The target is a bacterial relaxase/mobilization nuclease domain protein, possibly one domain of a longer chain.

Target sequence: MGATITSKGRKKNLSSLLQYAANPSKKEKCVAVSGINCSDDSEEALQEMNLVRTKMNKSKDIAQAFHVIHSFDKSTSKELSIDKMHEIAVEFAEKAFPNSQIIVASHNDKDHFHSHLVINNINMETCKRLRIDPKDLELMRKINDQVLNEHGLESVNNEYYENLEKRTNLYSNDPSKMKYGKINYQEFV

Starting design, a 67-residue minibinder with three helices: SDEEEDEELESLLFNGPEKFLPALRRTRRERRARRAQGDPEEAEEDEEYFRQLFEAFAFLDKDELAQ

The predicted pose of the binder on its target:
């Protein structure tokens, strides 16, 4: 049982990202929204994030936000309440991105409960652009493990990701050639 | 747009291998072609993102594979 993380740094358009993540007109998908250091209303959060970014970043503003997806596995998605899973996602966001403005928008329209973290690209403590180094995924995974453990859930360890090559050959597009074996990302692409 | 492609991949992440994996491969190939004349830093960010999507998909499928 557990959850995993994906992230894309540099998103160019904060407004489009908030519409994707937290659009109130898509109520059957988005079941909960929280604001961290900002309003939980996506239009108000947009204004608040834009204001902070404009006042604190006097150079060219190529990227406006970071986007992280926090996703629970299927079994955990069935066992935990929506409120509990959203609470975990918010706690993860607070610990992984301290002193940031974040919208956390949770979706429950699929078998996997997942939350979109929309993170303004200016840190409110340093007043500088948020920087995500190559090792930041490892740190985010460790923080996620800690939050999961605090809620009595199993942690996802890095050894699991290193051993993905032991999984079956489900990544073949040809059913007649589906033989189970190792595939990693580099071999897949 | 790149953002629409990313959103489609993220939507397909929960749809099993038949839709997600071909879409990931196609999108990566097409975006690399577009990035050939662009900022190398964007190309590196794209590659890391696609790796993360692949790894997340493998994690999300683990219970089905254990059966």

The site spans target strands carrying T4, I69 and H114, a basic stretch from K8 to K12, and helices carrying L137, L164, Y185 and F188. All structures and binding outcomes here are computed, and none has been checked by experiment. Each trial mutates the binder, starting from the best design so far, and is compared with that design.

## Trial 1

Does E41Q+E47I enhance binding to the target?

Result: No, it greatly reduces predicted binding. On helix 3, binder E41 forms a salt bridge with target R10, while binder E47 only grazes target Y185. The variant has no reliable pose. Losing the charge pair may matter, but neither mutation is tested alone. The starting design stays.

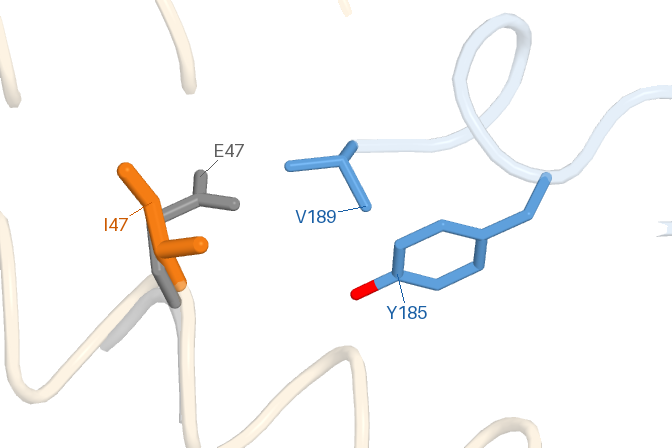
E47I is shown near target Y185 and V189, with the old side chain gray, the new one orange and target residues blue. Throughout, dashed lines are the polar contacts of just the one model drawn; a bond that most other predictions lack is treated as absent in the text.

## Trial 2

Does R31K+L65N retain less affinity than the best design so far?

Result: Yes, it is predicted to retain far less. Binder R31, on helix 2, lies near the like-charged target K8, and binder L65, on helix 3, brushes target R167, T168 and L170. These marginal contacts do not explain why the variant cannot be placed confidently. Both mutations are dropped.

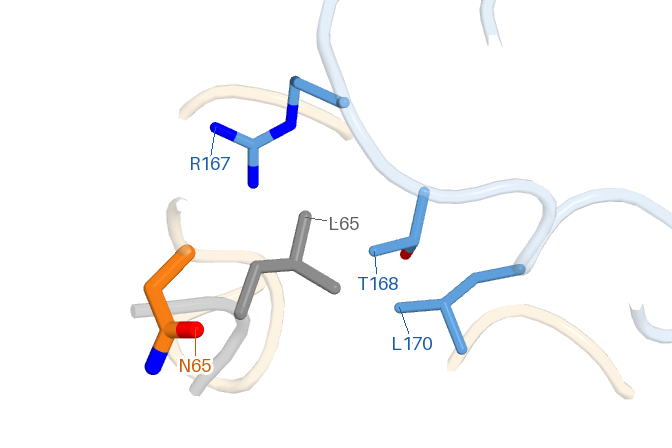
L65N is laid onto the earlier pose, beside target R167, T168 and L170.

## Trial 3

How is binding affected by L24F?

Result: Very negatively, in the prediction. Binder L24, on helix 2, rests against target F188, and with phenylalanine no dependable pose emerges. Both side chains are hydrophobic, so the ring's size or shape is the likely problem. Leucine stays.

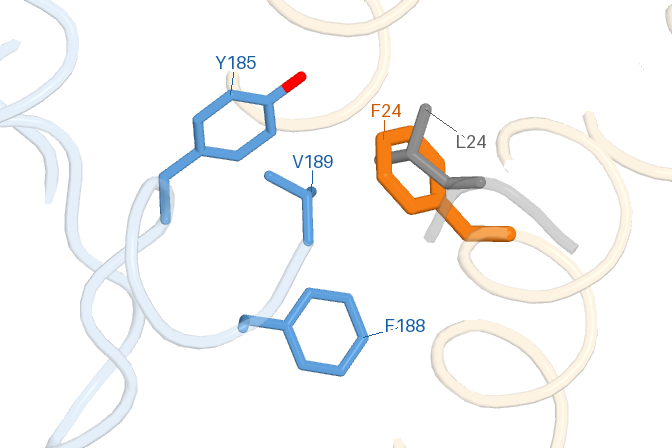
L24F is shown with target Y185, F188 and V189.

## Trial 4

Does L65Y compromise recognition of the target?

Result: Yes, predicted recognition is severely compromised. Leucine's faint contacts give way to a tyrosine with no stable partner, and the binder shifts. On helix 1, binder E10 loses target Y20 and I69, although binder E3 and E7 make new contacts with that tyrosine. The effect seems to reach well beyond the mutation, which is discarded.

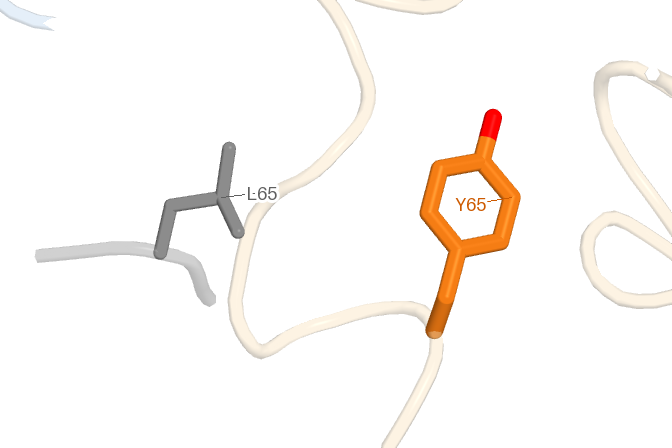
L65Y is shown with the old binder laid onto the new pose and no target residue close enough to draw.

## Trial 5

What outcome would you predict for R28M+A58L on complex formation?

Result: Complex formation is predicted to be strongly favoured. On helix 2, binder M28 trades arginine's hydrogen bond to target Y185 for packing against target Y185, F188 and V189. On helix 3, binder L58 still meets target L164, though alanine's backbone hydrogen bonds to target Y160 and R167 disappear. Better hydrophobic coverage plausibly outweighs these losses, but the credit cannot be divided. Both mutations are carried forward.

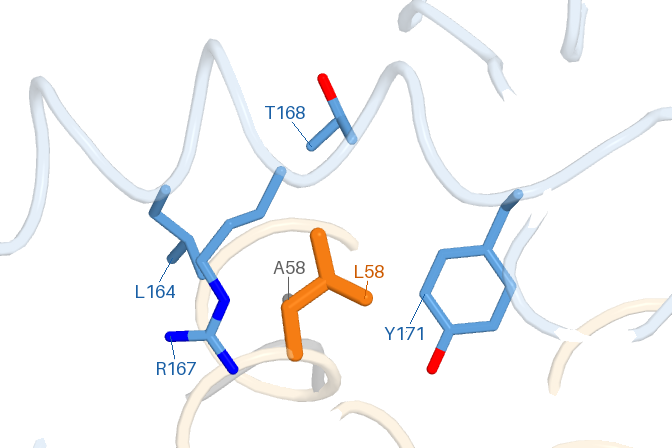
A58L is shown with target L164, R167, T168 and Y171.

## Trial 6

What does F14G+L24Q do to the strength of the complex?

Result: It weakens the modelled complex greatly, leaving no trustworthy pose. Binder F14, on helix 1, lies against target S71, K110, H112 and H114. Glycine removes that side chain and tends to loosen helices, while L24Q puts a polar group where leucine meets target F188. Either could be responsible, and neither is kept.

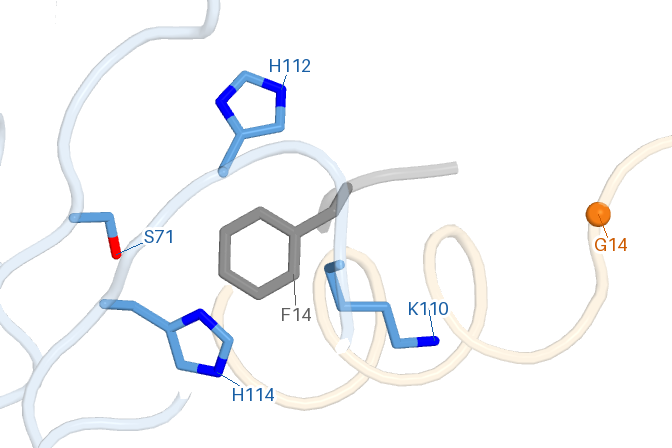
F14G is laid onto the earlier pose, beside target S71, K110, H112 and H114.

## Trial 7

Does F54Y enhance binding to the target?

Result: No, predicted binding falls sharply. Binder F54, on helix 3, packs against target Y185 and F188. Tyrosine keeps these contacts, reaches target N184 and hydrogen-bonds to the backbone of target I183. Elsewhere, however, binder E45 and D46 lose their salt bridges to target K11 and K8. Accommodating the hydroxyl may cost more than its bond returns. Phenylalanine stays.

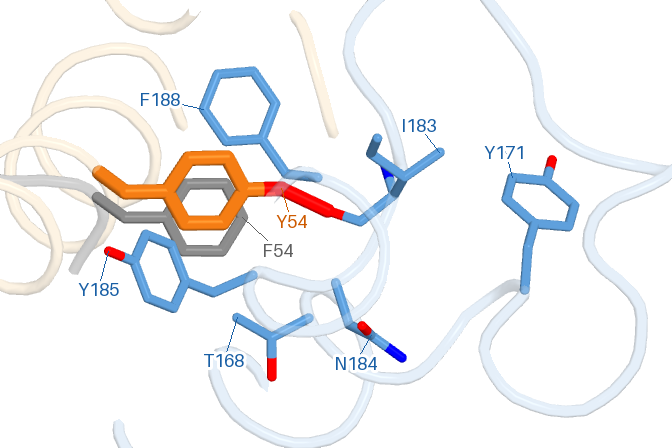
F54Y is shown with target I183, N184, Y185 and F188.

## Trial 8

Does M28I+Q67S retain less affinity than the best design so far?

Result: No, predicted affinity is about the same. Binder I28 keeps target Y185 and V189 but loses target F188. At the binder's end, Q67 packs against target Y180, whereas serine only skims target K179. New contacts from binder E47 and F50 to target Y185 may compensate. The pair is not adopted.

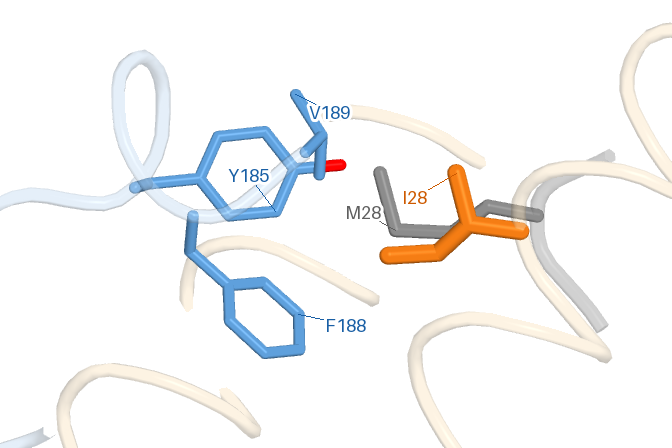
M28I is shown with target Y185, F188 and V189.

## Trial 9

How is binding affected by F14I+E48F?

Result: Positively, according to the prediction. On helix 3, binder E48 hardly reaches target P134 and L137, while phenylalanine packs against both and against target D133. A ring plausibly suits this largely nonpolar patch better than a carboxylate. Binder I14 loses target S71 but keeps target K110, H112 and H114. Their separate effects are unknown, and both mutations are carried forward.

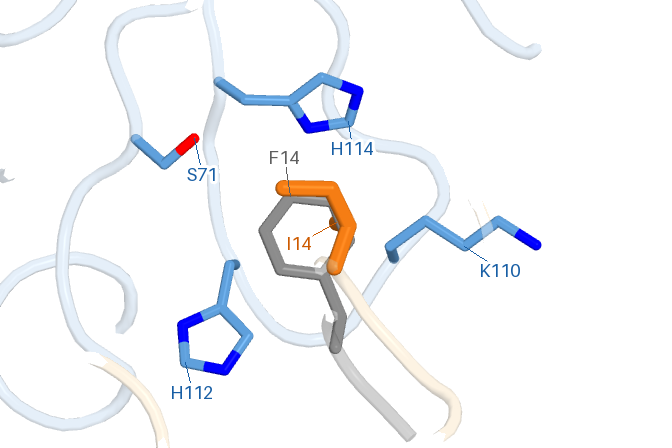
F14I is shown with target S71, K110, H112 and H114.

## Trial 10

Does E47Q+R51M compromise recognition of the target?

Result: Yes, computed recognition is much poorer. On helix 3, binder R51 forms a salt bridge with target E165 and leans on target Y185; methionine makes no lasting contact. The pose moves, taking binder position 47 from the edge of target Y185 to the edge of target E44, and binder M28 loses target F188 and V189. The lost charges may have helped orient the binder. Neither mutation is kept.

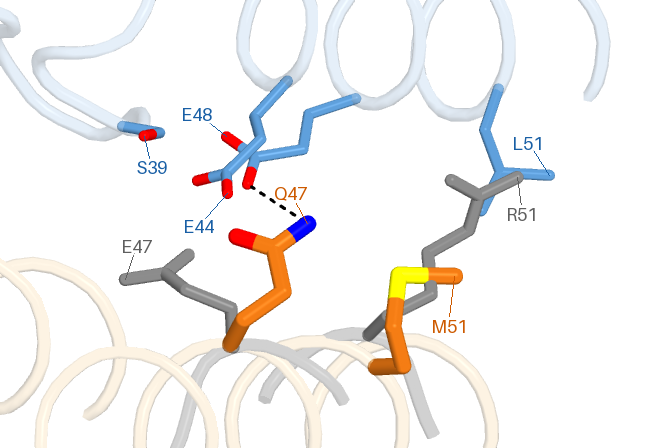
E47Q+R51M is shown with the old binder laid onto the new pose, near target S39, E44, E48 and L51.

## Trial 11

What outcome would you predict for E10F+K62H on complex formation?

Result: It is predicted to be essentially unaffected. Binder F10 keeps glutamate's contact with target I69 and adds target H114. On helix 3, binder H62 gives up lysine's salt bridge to target D73 and only brushes target H112. Gain and loss may cancel. The pair is not adopted.

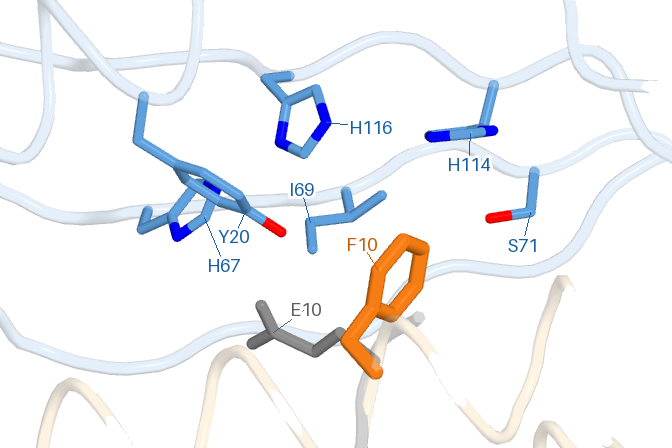
E10F is shown with target Y20, H67, I69 and H114.

## Trial 12

What does L58F do to the strength of the complex?

Result: It is expected to weaken it greatly. Binder L58 sits against target L164, and the phenylalanine variant cannot be positioned reliably. Since alanine and leucine both fit here, the ring is probably too bulky. Leucine stays.

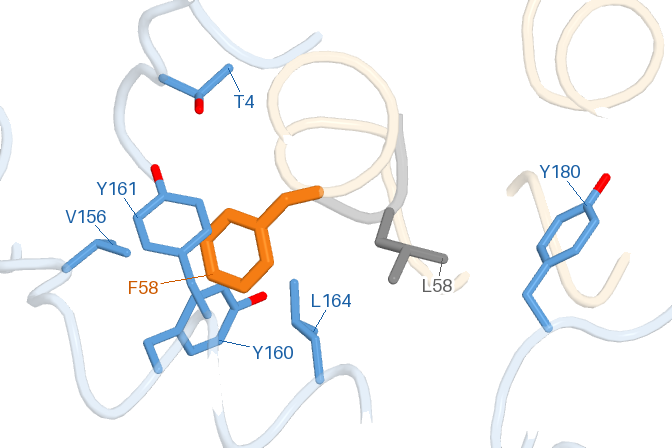
L58F is laid onto the earlier pose, near target Y160, Y161 and L164.

## Trial 13

Does F50I+F57W enhance binding to the target?

Result: No, predicted binding is much reduced, with no convincing pose. On helix 3, binder F50 lightly touches target Y185 and binder F57 packs against target Y180. Tryptophan might crowd its neighbours, or isoleucine might disturb the binder's own packing; the contacts do not settle it. Both mutations are dropped.

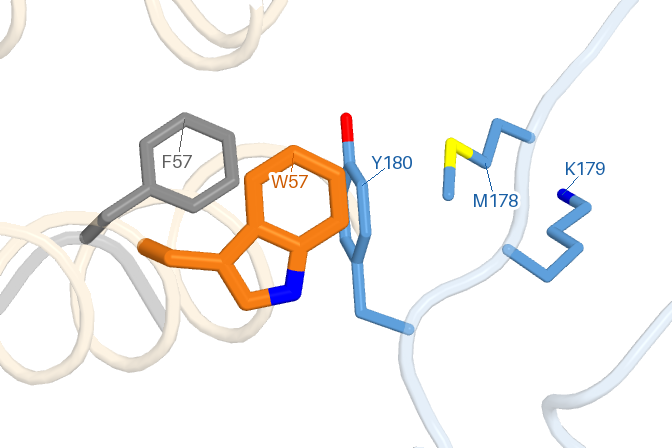
F57W is laid onto the earlier pose, beside target M178, K179 and Y180.

## Trial 14

Does L21I+E45F retain less affinity than the best design so far?

Result: Yes, its predicted affinity is far lower. Binder L21, on helix 2, packs against target Y180 and F188, but isoleucine holds neither. On helix 3, E45F exchanges a salt bridge to target K11 for glancing contact with target G9 and I132. The binder shifts, and its R25 loses a hydrogen bond to the backbone of target F188. Altered branching or lost charge could be the cause. Neither mutation is kept.

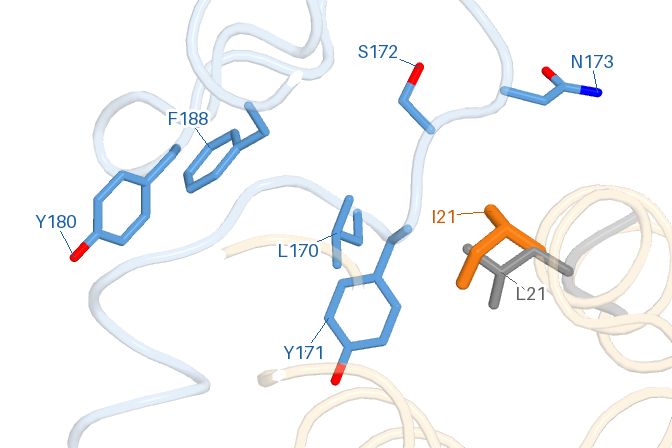
L21I is shown with target Y171, Y180 and F188.

## Trial 15

How is binding affected by D61N?

Result: Positively, as modelled. Neither side chain makes a persistent target contact from this helix 3 position, so the benefit seems indirect. Nearby, binder L53, E55 and F59 gain packing against target T6, L164 and D73, respectively, while binder D6 loses its salt bridge to target K8. Removing the charge may help the helix settle. D61N is carried forward.

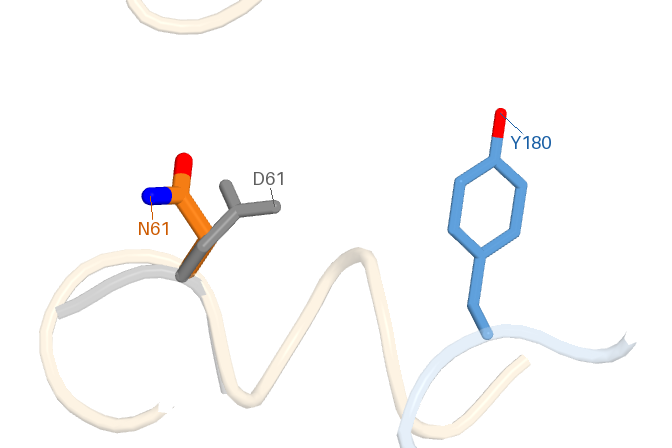
D61N is shown with target Y180.

## Trial 16

Does E7K compromise recognition of the target?

Result: No, predicted recognition is about the same. On helix 1, lysine keeps glutamate's packing against target Y20 but loses its salt bridge to target R10. Binder E45 also loses its bridge to target K11. These charge pairs apparently contribute little here. The mutation is not adopted.

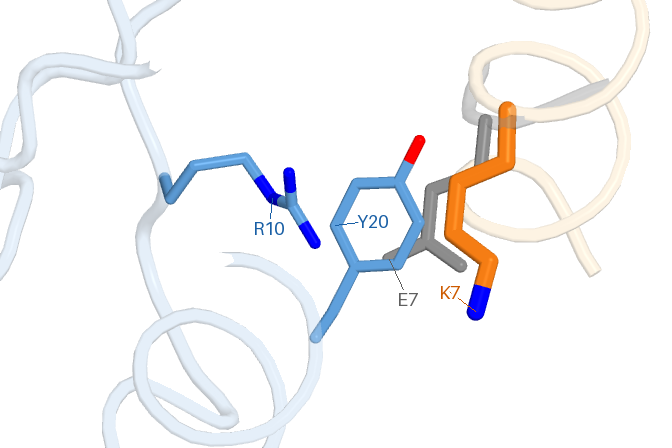
E7K is shown with target R10 and Y20.

## Trial 17

What outcome would you predict for L24E+L58F on complex formation?

Result: Complex formation is predicted to be strongly disfavoured, and the pose becomes uncertain. Binder L24 and L58 contact target F188 and L164, respectively. L58F is damaging alone in trial 12 and may suffice here. A carboxylate beside target F188 also looks unsuitable, but its effect is not isolated. Both leucines stay.

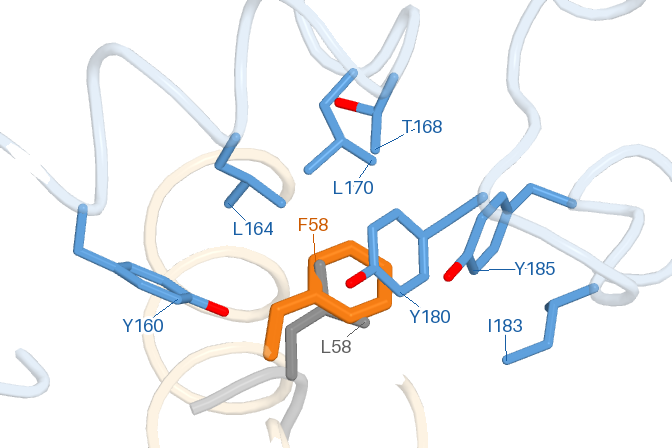
L58F is shown with target Y160, L164, T168 and Y180.

## Trial 18

What does A56P+F59V do to the strength of the complex?

Result: It greatly weakens the predicted complex, which has no reliable pose. Binder A56 grazes target T4 and T6, and binder F59 covers target G2, A3, T4 and D73. Proline could kink helix 3, and valine offers less surface than the ring. The causes cannot be separated, and neither mutation is kept.

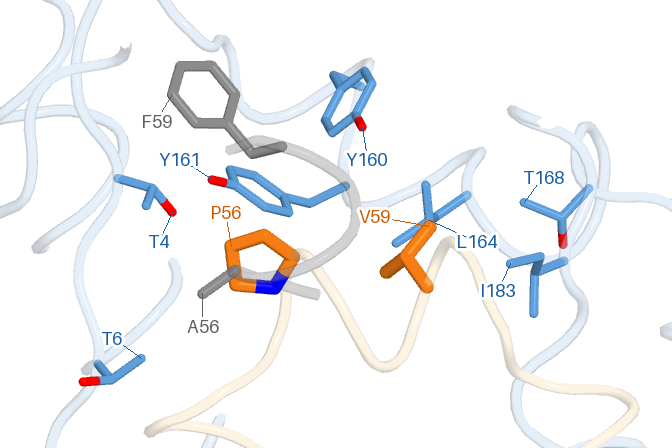
A56P+F59V is laid onto the earlier pose, near target T4, T6, Y160 and L164.

## What this target wants

The best design overall carries F14I+R28M+E48F+A58L+D61N. It has a confidently modelled interface and is predicted to bind far better than the start.

Final sequence: SDEEEDEELESLLINGPEKFLPALRRTMRERRARRAQGDPEEAEEDEFYFRQLFEAFLFLNKDELAQ

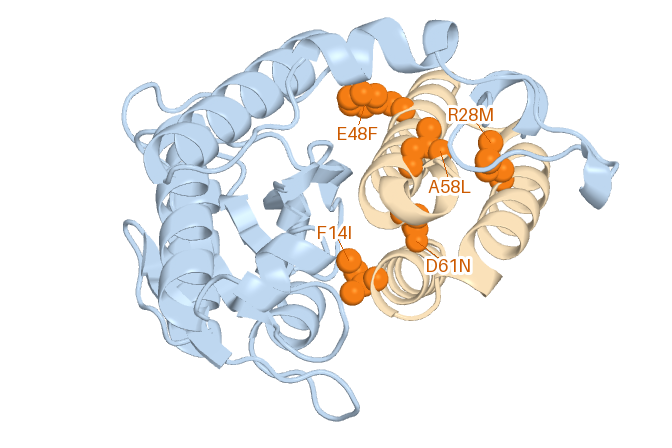
The final complex is shown with the target pale blue, the binder pale orange and side chains that differ from the start as orange spheres.

The predictions favour well-fitted hydrophobic side chains. Binder L21, L24, M28 and F54 gather around target F188, the latter two also covering target Y185. Binder L58 meets target L164, and binder F48 covers target P134 and L137. Around the strands, binder I14 contacts target H112 and H114, while binder F59 and L60 contact target T4. Support for binder I14, M28, F48 and L58 over the starting residues comes only from paired mutations.

The favoured design also sets acidic binder residues against target K8, R10, K11 and R141, although some of these salt bridges appear dispensable. At binder position 61, neutral asparagine is preferred to aspartate.

On the binder, the predictions argue against phenylalanine at 24 or 58 and tyrosine at 54 or 65. Less certainly, paired mutations warn against glycine at 14, proline at 56, polar residues at 24, a smaller side chain at 59 and the loss of R51.